The target is the molybdopterin synthase sulfur carrier subunit from Chloroflexota.

Target sequence: MNTQSNESKPANNRLDNYDSVTIELFGTARLLAGKNKISITYDNPTHLWELLRKLADIEPKLVGIVISNDRNSLTKSFILNLNGDRFVTDMNEVVVSGDNVLIFSSQSGG

Starting binder, a nanobody numbered sequentially from its first residue: QVQLQESGGGLVQAGGSLRLSCAASERISDLALIGWFRQGPGKEREFAAAILTFPDFSYYADSVKGRFTISRDNDKNTVYLQMNSLKPDDTAVYYCAAIEYSPGANFRDPSNIQYWGQGTQVTVSS

Here is the predicted structure of the unmutated complex.
């Protein structure tokens, strides 16, 4: 246990000038990107649509297939799940540091 | 109508282990999420562990993380909760719970759960 780190920081974890969100890509999204995990740094809190635009900048091959052409949402063939427990369709939802954003095909099992 | 049937509850000494099973009447892969809640004496029912069935992602409540492991066997339509390093505070009725896909569904919220098992008692003695 390290009481020094807690005393020097606010109640929010180890807050820097930015925090990070992990995007996990599965199936077609993973194949297109050539990787299964991407860590994105943002000021917290941030909105999902902001996260998607950053992802599109990092992995432009996803645009038009996984990410909509306007970069504000996923295409209708893909689902977003937060932390494995919550399905999200509203891209105005806020994410925070340490969140996992899962992106996968809307088809069951694939 | 998905039916969930728990088994494996019982009395165990602190520091011991127990494995719970939840048999589903439908294929696990046809559910979006399946997992476990628990309700201790005088407490509210709380989330313990779950599996997102595709893409097979497991997650846990902080209170059980590192001690409990959730897993599944699709051939047997069964989800397991391996509980290690048990403490008296783990004493509870453990409920299997499941939901089908629904936009905005949140497994941590008991009001979002579509299917509940009958519960199995786990008692951890000192």
């Amino acid at each position: 246990m390290n009481t020094q780190s807690n005393e020097s920081k606010p109640a929010n974890n180890r807050l820097d000038n930015y925090d990070s969100v992990t995007i996990e890509l599965f199936g077609t999204a993973r194949l297109l990107a050539g990787k299964n995990k991407i860590s994105i740094t943002y000021d917290n809190p941030t909105h999902l649509w902001e996260l998607l635009r950053k992802l599109a900048d990092i992995e432009p091959k996803l645009v038009g297939i996984v990410i909509s052409n306007d970069r504000n949402s996923l295409t209708k063939s893909f689902i977003l799940n937060l932390n494995g427990d919550r399905f999200v369709t509203d891209m105005n939802e806020v994410v925070v540091s340490g969140d996992n954003v899962l992106i996968f095909s809307s088809q069951s099992g694939g | 109508q998905v039916q969930l049937q728990e088994s494996g509850g019982g009395l165990v000494q602190a520091g011991g282990s127990l494995r719970l099973s939840c048999a589903a009447s439908e294929r696990i892969s046809d559910l979006a999420l399946i997992g476990w809640f628990r309700q201790g004496p005088g407490k509210e029912r709380e989330f313990a562990a779950a599996i997102l069935t595709f893409p097979d992602f497991s997650y846990y409540a902080d209170s059980v993380k590192g001690r409990f492991t959730i897993s599944r066997d699709n051939d047997k339509n069964t989800v397991y909760l391996q509980m290690n390093s048990l403490k008296p505070d783990d004493t509870a009725v453990y409920y299997c719970a499941a939901i089908e896909y629904s936009p905005g569904a949140n497994f941590r919220d008991p009001s979002n759960i579509q299917y509940w098992g009958q519960g199995t008692q786990v008692t951890v003695s000192s």

Every structure and every change in binding described here is a computational model's prediction, not something observed in an experiment.

## Mutant 1: P55V

P55V is predicted to improve binding, and by a large margin. The reference, meaning the best design so far, is here the starting nanobody. Its Pro55 sits in the CDR2 loop, against the target's Phe26 and Phe104. Val55 rests on the same two rings, so the direct contacts do not separate the two designs. The differences lie nearby: the binder's Phe54 now also reaches the target's Ile79 and Phe87, and its Phe107 settles against Asp85. One possible reason is that valine, free of proline's rigid ring, lets the loop fit more closely. P55V is carried forward into the reference.

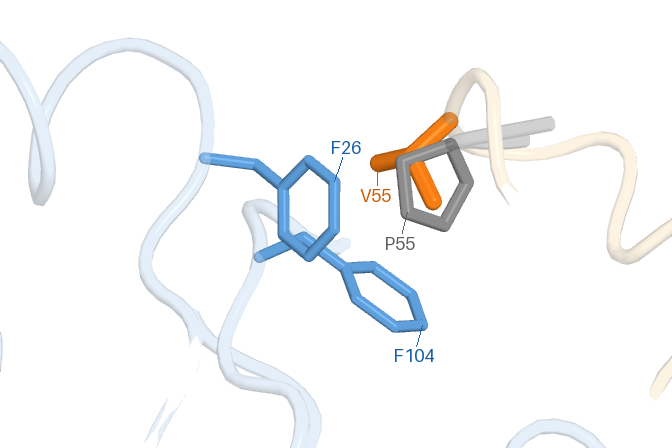
P55V, with the old side chain in gray, the new one in orange and the target's Phe26 and Phe104 in blue. Each close-up shows one of several predicted models, with close polar atoms joined by dashes; the text goes by what most predictions agree on, which may be fewer bonds.

## Mutant 2: F54L/Y59L

Variant F54L/Y59L on the binder; predicted affinity is about matched to the reference. Both changes are in CDR2. In the reference, Phe54 lies against the target's Ile79, Phe87 and Phe104. Leu54 keeps Phe104, adds Gln107 and gives up the other two. Leu59 stays beside Gly84 and Asp85, just as Tyr59 did, while the binder's Phe107 loses its place against Asp85. Leucine is smaller than either aromatic residue but still nonpolar, which may be enough to hold the balance. The reference stays as it was.

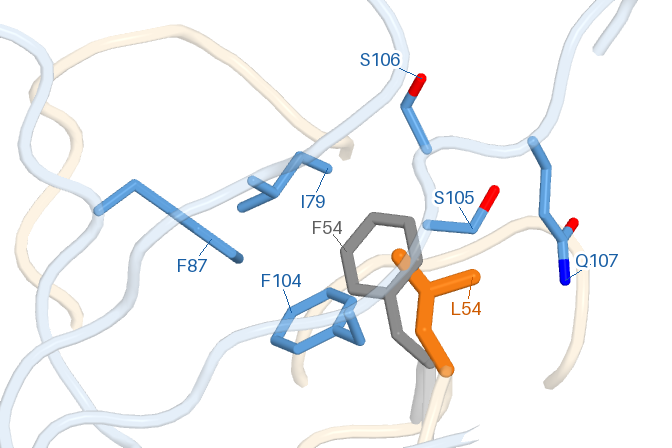
F54L, shown with the target's Ile79, Phe87, Phe104, Ser105, Ser106 and Gln107.

## Mutant 3: D56M/R108Y

Benchmarked against the reference, the D56M/R108Y variant ranks far lower for predicted binding. Asp56, in CDR2, has no lasting contact with the target in the reference. Arg108, in CDR3, does: it lies along the target's Asp85 and forms a salt bridge with it. The model cannot place this mutant reliably, so there are no new contacts to read. Tyrosine carries no positive charge to pair with Asp85, which may account for part of the loss, but the two changes came together and their shares cannot be separated. Neither is kept.

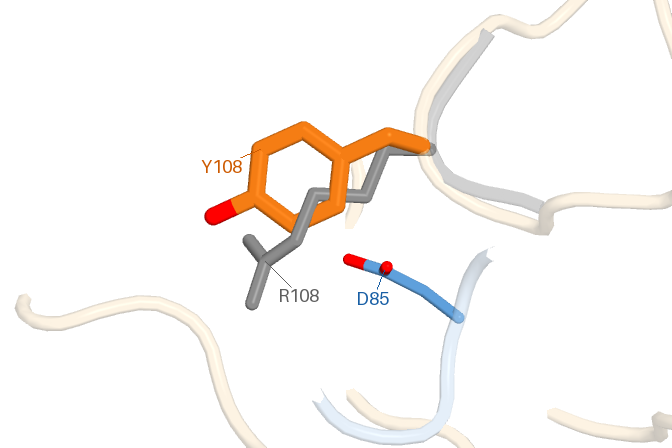
R108Y, laid onto the earlier design's pose, beside the target's Asp85.

## Mutant 4: F57M

The effect of F57M on predicted binding, judged against the reference, is roughly neutral. Phe57 is in CDR2, where it nestles among the target's Asn83, Gly84 and Leu102. Met57 leaves all three and turns to Phe26 instead. The side chain has swapped one set of neighbors for another, and since methionine is also nonpolar, its new contact with a phenylalanine ring may make up for what is lost. The reference keeps Phe57.

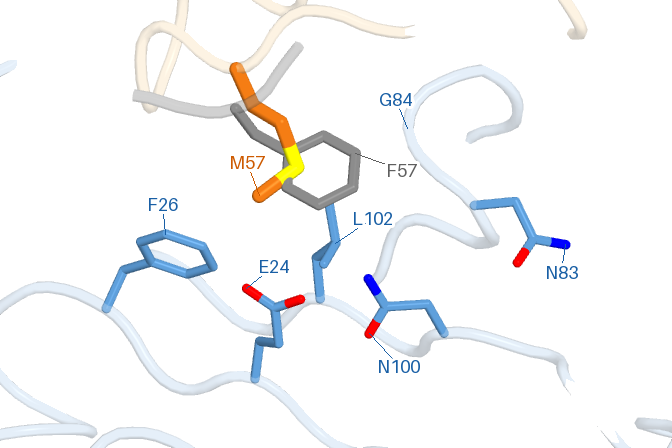
F57M, shown with the target's Glu24, Phe26, Asn83, Gly84, Asn100 and Leu102.

## Mutant 5: L52I/F57E

Relative to the reference, L52I/F57E makes the modelled interaction with the target much weaker. Both positions are in CDR2. Leu52 sits against the target's Phe87 and Phe104, and Phe57 against Asn83, Gly84 and Leu102. With both changed, the model finds no dependable placement, so the new contacts are unknown. Glu57 puts a negative charge where an aromatic ring had been touching Leu102, a plausible source of trouble. Still, Ile52 changes the shape of a second contact, and this pair cannot show which change matters more. The reference is unchanged.

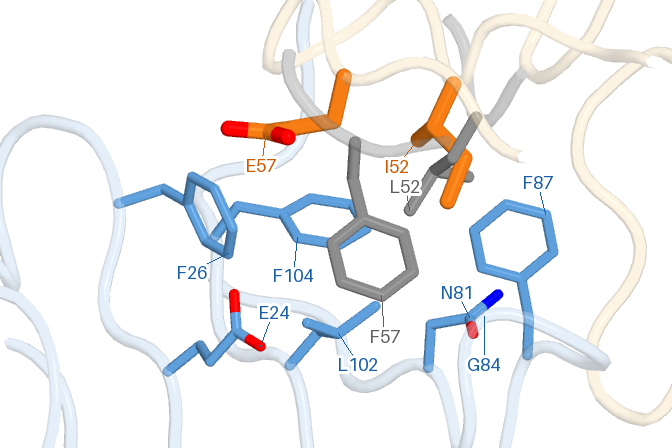
L52I/F57E, shown with the target's Glu24, Phe26, Asn81, Gly84, Phe87, Leu102 and Phe104.

## Mutant 6: Y101K

Y101K is predicted to impair binding, and the drop is large. Tyr101 belongs to CDR3 and lies against the target's Ile79 and Phe87, two nonpolar side chains. For the lysine version the model gives no trustworthy arrangement of the complex. This is a single change, so the loss belongs to it alone. The likely reason is that lysine replaces an aromatic ring with a flexible, positively charged chain, a poor partner for isoleucine and phenylalanine. Tyr101 stays in the reference.

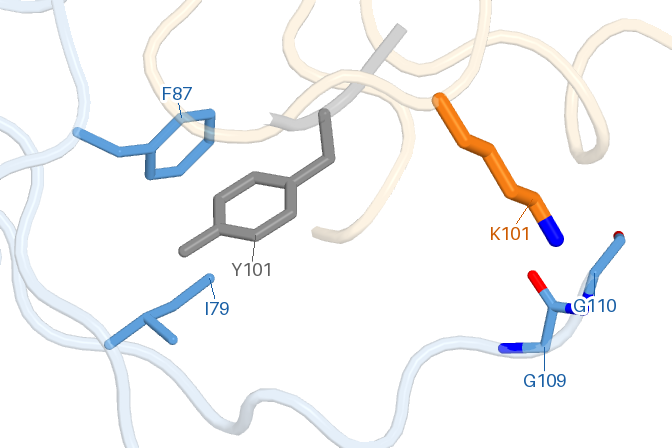
Y101K, shown with the target's Ile79, Phe87, Gly109 and Gly110.

## Mutant 7: L52V

Variant L52V on the binder; predicted affinity is greatly decreased relative to the reference. Leu52, in CDR2, touches the target's Phe87 and Phe104. Val52 holds on to Phe104 and meets Gly84, but no longer reaches Phe87. Valine is nonpolar too, so polarity is not the issue; its shorter side chain probably fills less of the space beside the two rings. Again the change stands alone, so the predicted loss is its own. Leu52 is kept.

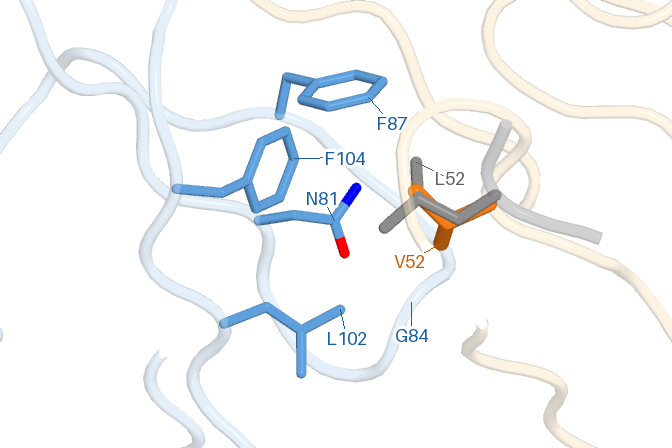
L52V, shown with the target's Asn81, Gly84, Phe87, Leu102 and Phe104.

## Mutant 8: L33W/A105L

Benchmarked against the reference, the L33W/A105L variant ranks lower for predicted binding. In CDR1, Leu33 sits against the target's Asp85 and Phe87; Trp33 covers both, adds Arg86, and its side chain hydrogen-bonds to the backbone of Gly84. In CDR3, Ala105 shares a backbone-to-backbone hydrogen bond with Phe87, whereas Leu105 only grazes Asp85, Arg86 and Phe87. The neighboring Gly104 loses its own backbone bond to Phe87, and Tyr101 loses Ile79. Two bulkier side chains may be pushing CDR3 out of place, though the pair cannot say which is responsible. Neither is carried forward.

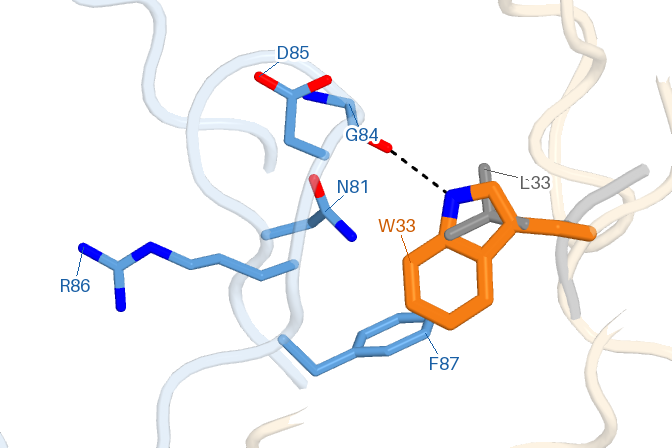
L33W, shown with the target's Asn81, Gly84, Asp85, Arg86 and Phe87.

## Mutant 9: N106L

The effect of N106L on predicted binding, judged against the reference, is close to neutral. Asn106, in CDR3, lies against the target's Arg86. Leu106 covers Arg86 and Asp85 as well. Elsewhere, the binder's Leu33 moves off Phe87, and Ala105 loses its backbone hydrogen bond with that same residue. Gains at the changed position and losses around it may roughly cancel. The reference keeps Asn106.

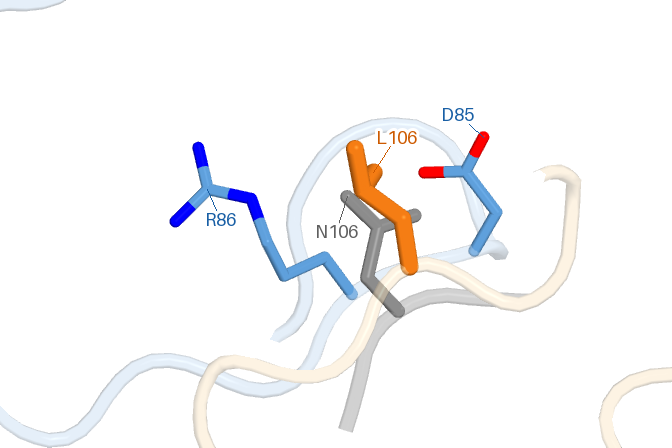
N106L, shown with the target's Asp85 and Arg86.

## Mutant 10: G104N

Relative to the reference, G104N makes the predicted interaction with the target neither clearly stronger nor clearly weaker. Gly104 is in CDR3, where its backbone pairs with the backbone of the target's Phe87. Asn104 loses that hydrogen bond and makes only light contact with Phe87, Val88 and Thr89. Meanwhile the backbone of the binder's Phe54 forms a hydrogen bond to the target's Ser108. That new bond may offset the lost one. Gly104 remains.

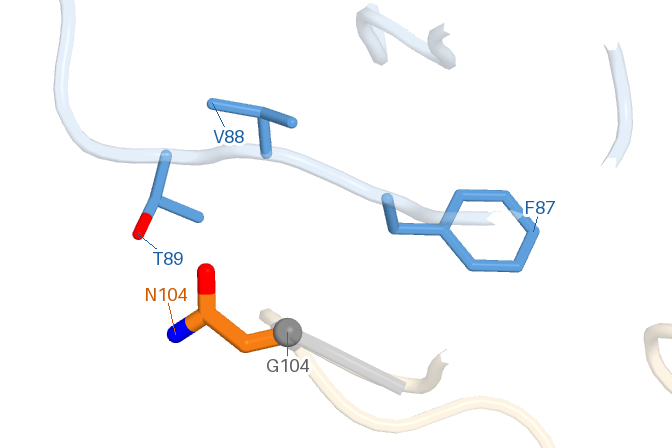
G104N, shown with the target's Phe87, Val88 and Thr89.

## Mutant 11: F57Y/A105V

F57Y/A105V is predicted to improve binding. In CDR2, Phe57 touches the target's Asn83, Gly84 and Leu102; Tyr57 keeps the last two and adds Glu24 and Phe26. In CDR3, Ala105 gives up its backbone hydrogen bond with Phe87, and Val105 only skims Asp85 and Arg86. Nearby, the side chain of the binder's Tyr59 gains hydrogen bonds to Asp85 and to the backbone of Gly84, while Leu33 loses Asp85 and Asn106 loses Arg86. The wider reach of Tyr57 is a reasonable explanation, but Val105 arrived with it and neither was tried alone. Both changes join P55V in the reference.

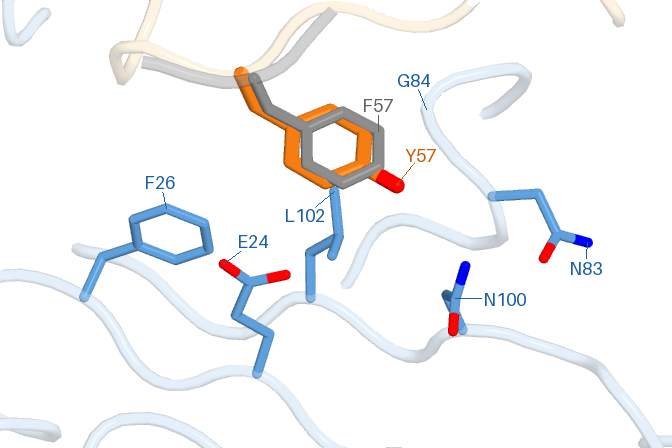
F57Y, shown with the target's Glu24, Phe26, Asn83, Gly84, Asn100 and Leu102.

## Mutant 12: L33R/P103S

Variant L33R/P103S on the binder; predicted affinity is greatly decreased relative to the reference. In the updated reference, Leu33 of CDR1 has only light contact with the target's Gly84, Asp85 and Phe87, and Pro103 of CDR3 rests on Thr89. The model offers no reliable position for the mutant, so its contacts cannot be compared. Arginine might have been expected to suit the negative Asp85, but placing its charge near Phe87 may cost more than it returns. The part played by Ser103 is unknown. Both changes are dropped.

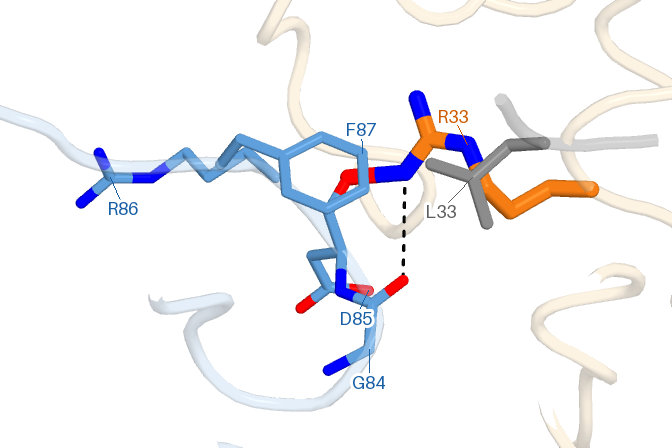
L33R, shown with the target's Gly84, Asp85, Arg86 and Phe87.

## Mutant 13: N106S

Benchmarked against the reference, the N106S variant ranks higher for predicted binding. Asn106, in CDR3, merely brushes the target's Asp85 and Arg86. Ser106 forms a side-chain hydrogen bond to Asp85. Around it, Leu33 returns to Asp85 and Tyr57 gains a hydrogen bond to Asn100. There are costs too: Tyr59 loses its bond to the backbone of Gly84, and Arg108 no longer lies against Asp85. A small polar side chain that can bond with an acidic one is the simplest explanation. N106S is carried forward, alongside P55V, F57Y and A105V.

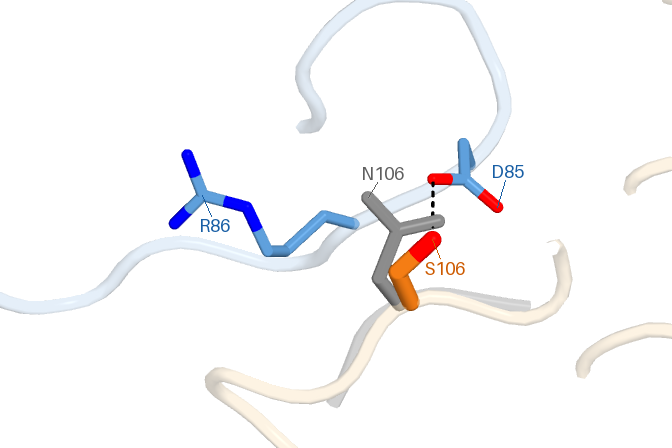
N106S, shown with the target's Asp85 and Arg86.

## Mutant 14: Y57L

The effect of Y57L on predicted binding, judged against the reference, is a large reduction. Tyr57, in CDR2, lies among the target's Asn83, Gly84 and Leu102 and hydrogen-bonds to Asn100. Leu57 abandons all four and rests on Phe26. The binder's Leu33 and Tyr59 also lose their contacts with Asp85, although Phe107 regains a backbone-to-backbone bond there. Leucine has no hydroxyl group, so it cannot replace the bond to Asn100, and that is probably part of the loss. Tyr57 stays.

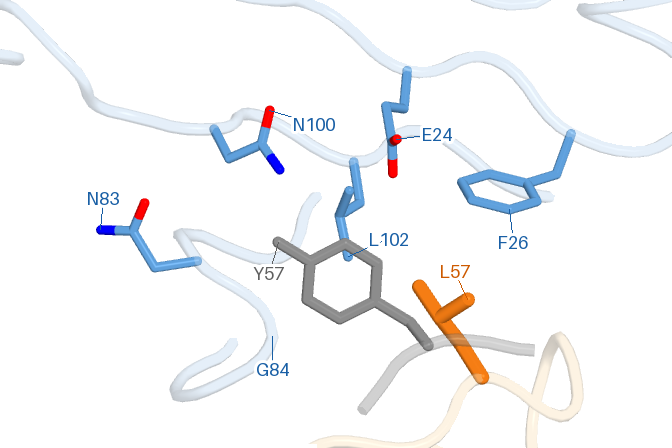
Y57L, shown with the target's Glu24, Phe26, Asn83, Gly84, Asn100 and Leu102.

## Mutant 15: P103I

Relative to the reference, P103I makes the predicted interaction with the target neither noticeably stronger nor weaker. Pro103, in CDR3, sits against the target's Thr89, and Ile103 does the same. The only other difference is that the binder's Leu33 loses its contact with Asp85. Both residues are nonpolar, which may be all this spot requires. The reference keeps Pro103.

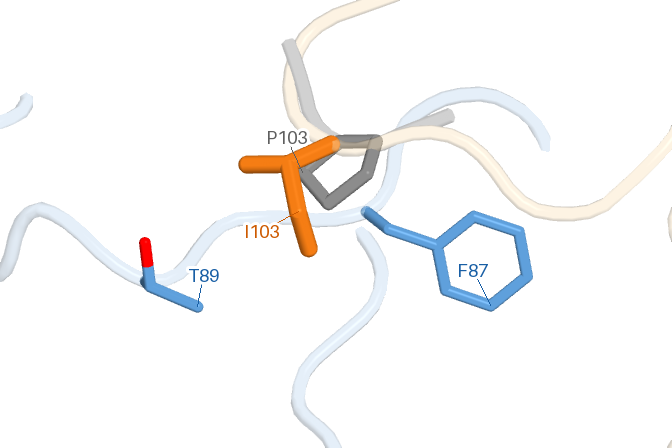
P103I, shown with the target's Phe87 and Thr89.

## Mutant 16: V55P/Y57F

V55P/Y57F is predicted to impair binding. Both changes are in CDR2, and both restore residues of the starting nanobody. Pro55 meets the target's Phe26 and Phe104, exactly as Val55 does. Phe57 keeps Asn83, Gly84 and Leu102 and still touches Asn100, but without the hydrogen bond. Phe54 withdraws from Ile79 and Phe87, and Leu33 from Asp85. The missing tyrosine hydroxyl is one likely cause, though the share owed to Pro55 cannot be separated from it. The reference is unchanged.

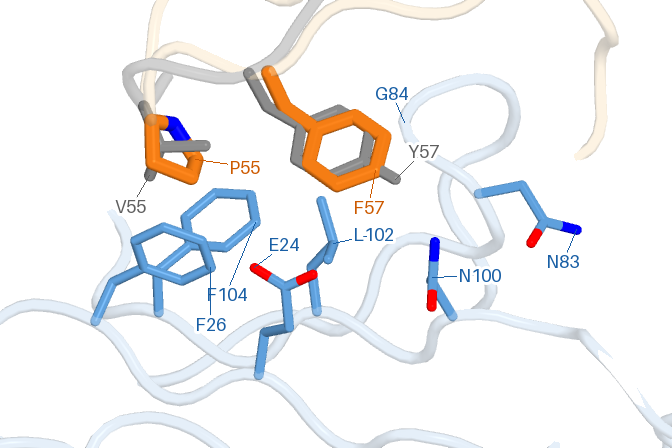
V55P/Y57F, shown with the target's Glu24, Phe26, Asn83, Gly84, Asn100, Leu102 and Phe104.

## Mutant 17: Y101K/G104D

Variant Y101K/G104D on the binder; predicted affinity is greatly decreased relative to the reference. Both changes are in CDR3. Tyr101 lies against the target's Phe87, while Lys101 keeps no lasting contact. Gly104 loses its backbone hydrogen bond with Phe87, and Asp104 only lightly meets Arg86 and Phe87. Ala32 also leaves Phe87 and Pro103 leaves Thr89, though Ser102 moves onto Phe87. Y101K was already predicted to be very harmful by itself in an earlier reference, so losing the aromatic ring probably matters here too; what Asp104 adds is unclear. Neither change is kept.

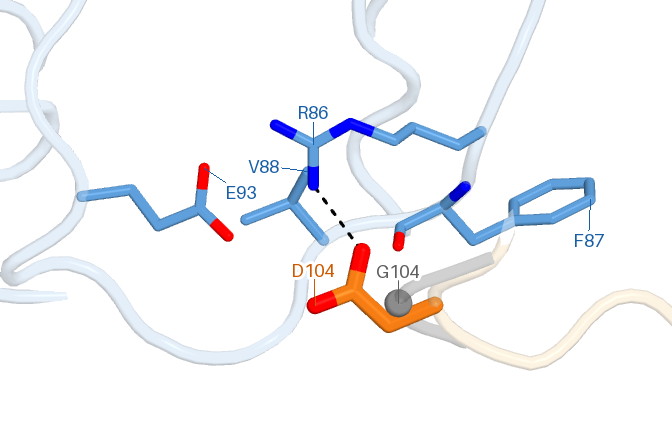
G104D, shown with the target's Arg86, Phe87, Val88 and Glu93.

## The final design

The best design overall is mutant 13, which carries P55V, F57Y, A105V and N106S. It is predicted to bind far better than the starting nanobody.

Final binder sequence: QVQLQESGGGLVQAGGSLRLSCAASERISDLALIGWFRQGPGKEREFAAAILTFVDYSYYADSVKGRFTISRDNDKNTVYLQMNSLKPDDTAVYYCAAIEYSPGVSFRDPSNIQYWGQGTQVTVSS

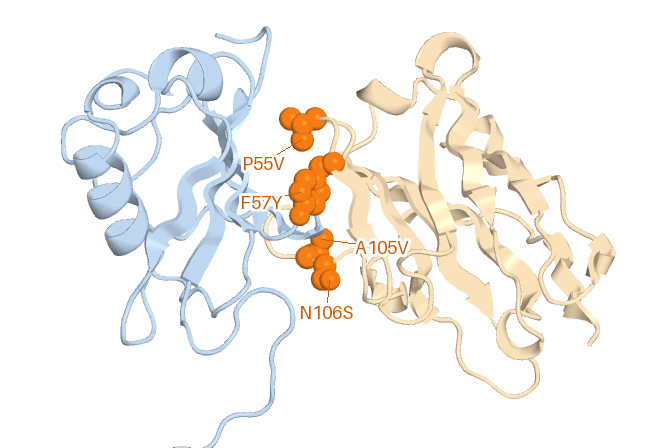
The whole final complex, with the target in pale blue, the binder in pale orange and the side chains that differ from the start as orange spheres.

## What this target wants from a binder

The predictions favor a nonpolar core built around the target's Phe87 and Phe104. Leu52 and Tyr101 carry much of it. Shortening Leu52 to valine, or turning Tyr101 into lysine, is very costly in the model even as a single change. Val55 completes this surface against Phe26 and Phe104, and its predicted advantage over proline is the clearest gain from any single change.

Position 57 favors tyrosine, which combines an aromatic ring with a hydrogen bond to Asn100. Leucine is predicted to be a poor substitute for it. Phenylalanine also looks weaker, though it was tested against tyrosine only alongside V55P. Methionine did match phenylalanine in an earlier reference, so the ring alone may not be decisive.

At the polar edge, position 106 favors a small side chain able to hydrogen-bond with Asp85: serine is predicted to beat asparagine, while leucine only equaled it in an earlier reference. Arg108 is less certain, because its replacement was tested only together with D56M, and it makes no lasting contact in the final model.

Other positions look more forgiving. Leucines at 54 and 59 together, isoleucine at 103 and asparagine at 104 each left the prediction about level.

The main thing to avoid is charge in the nonpolar parts of the interface. Lys101 shows this directly; Glu57 and Arg33 point the same way, but each came with a second change. Extra bulk at 33 and 105 together also looks unfavorable, with the blame unassigned.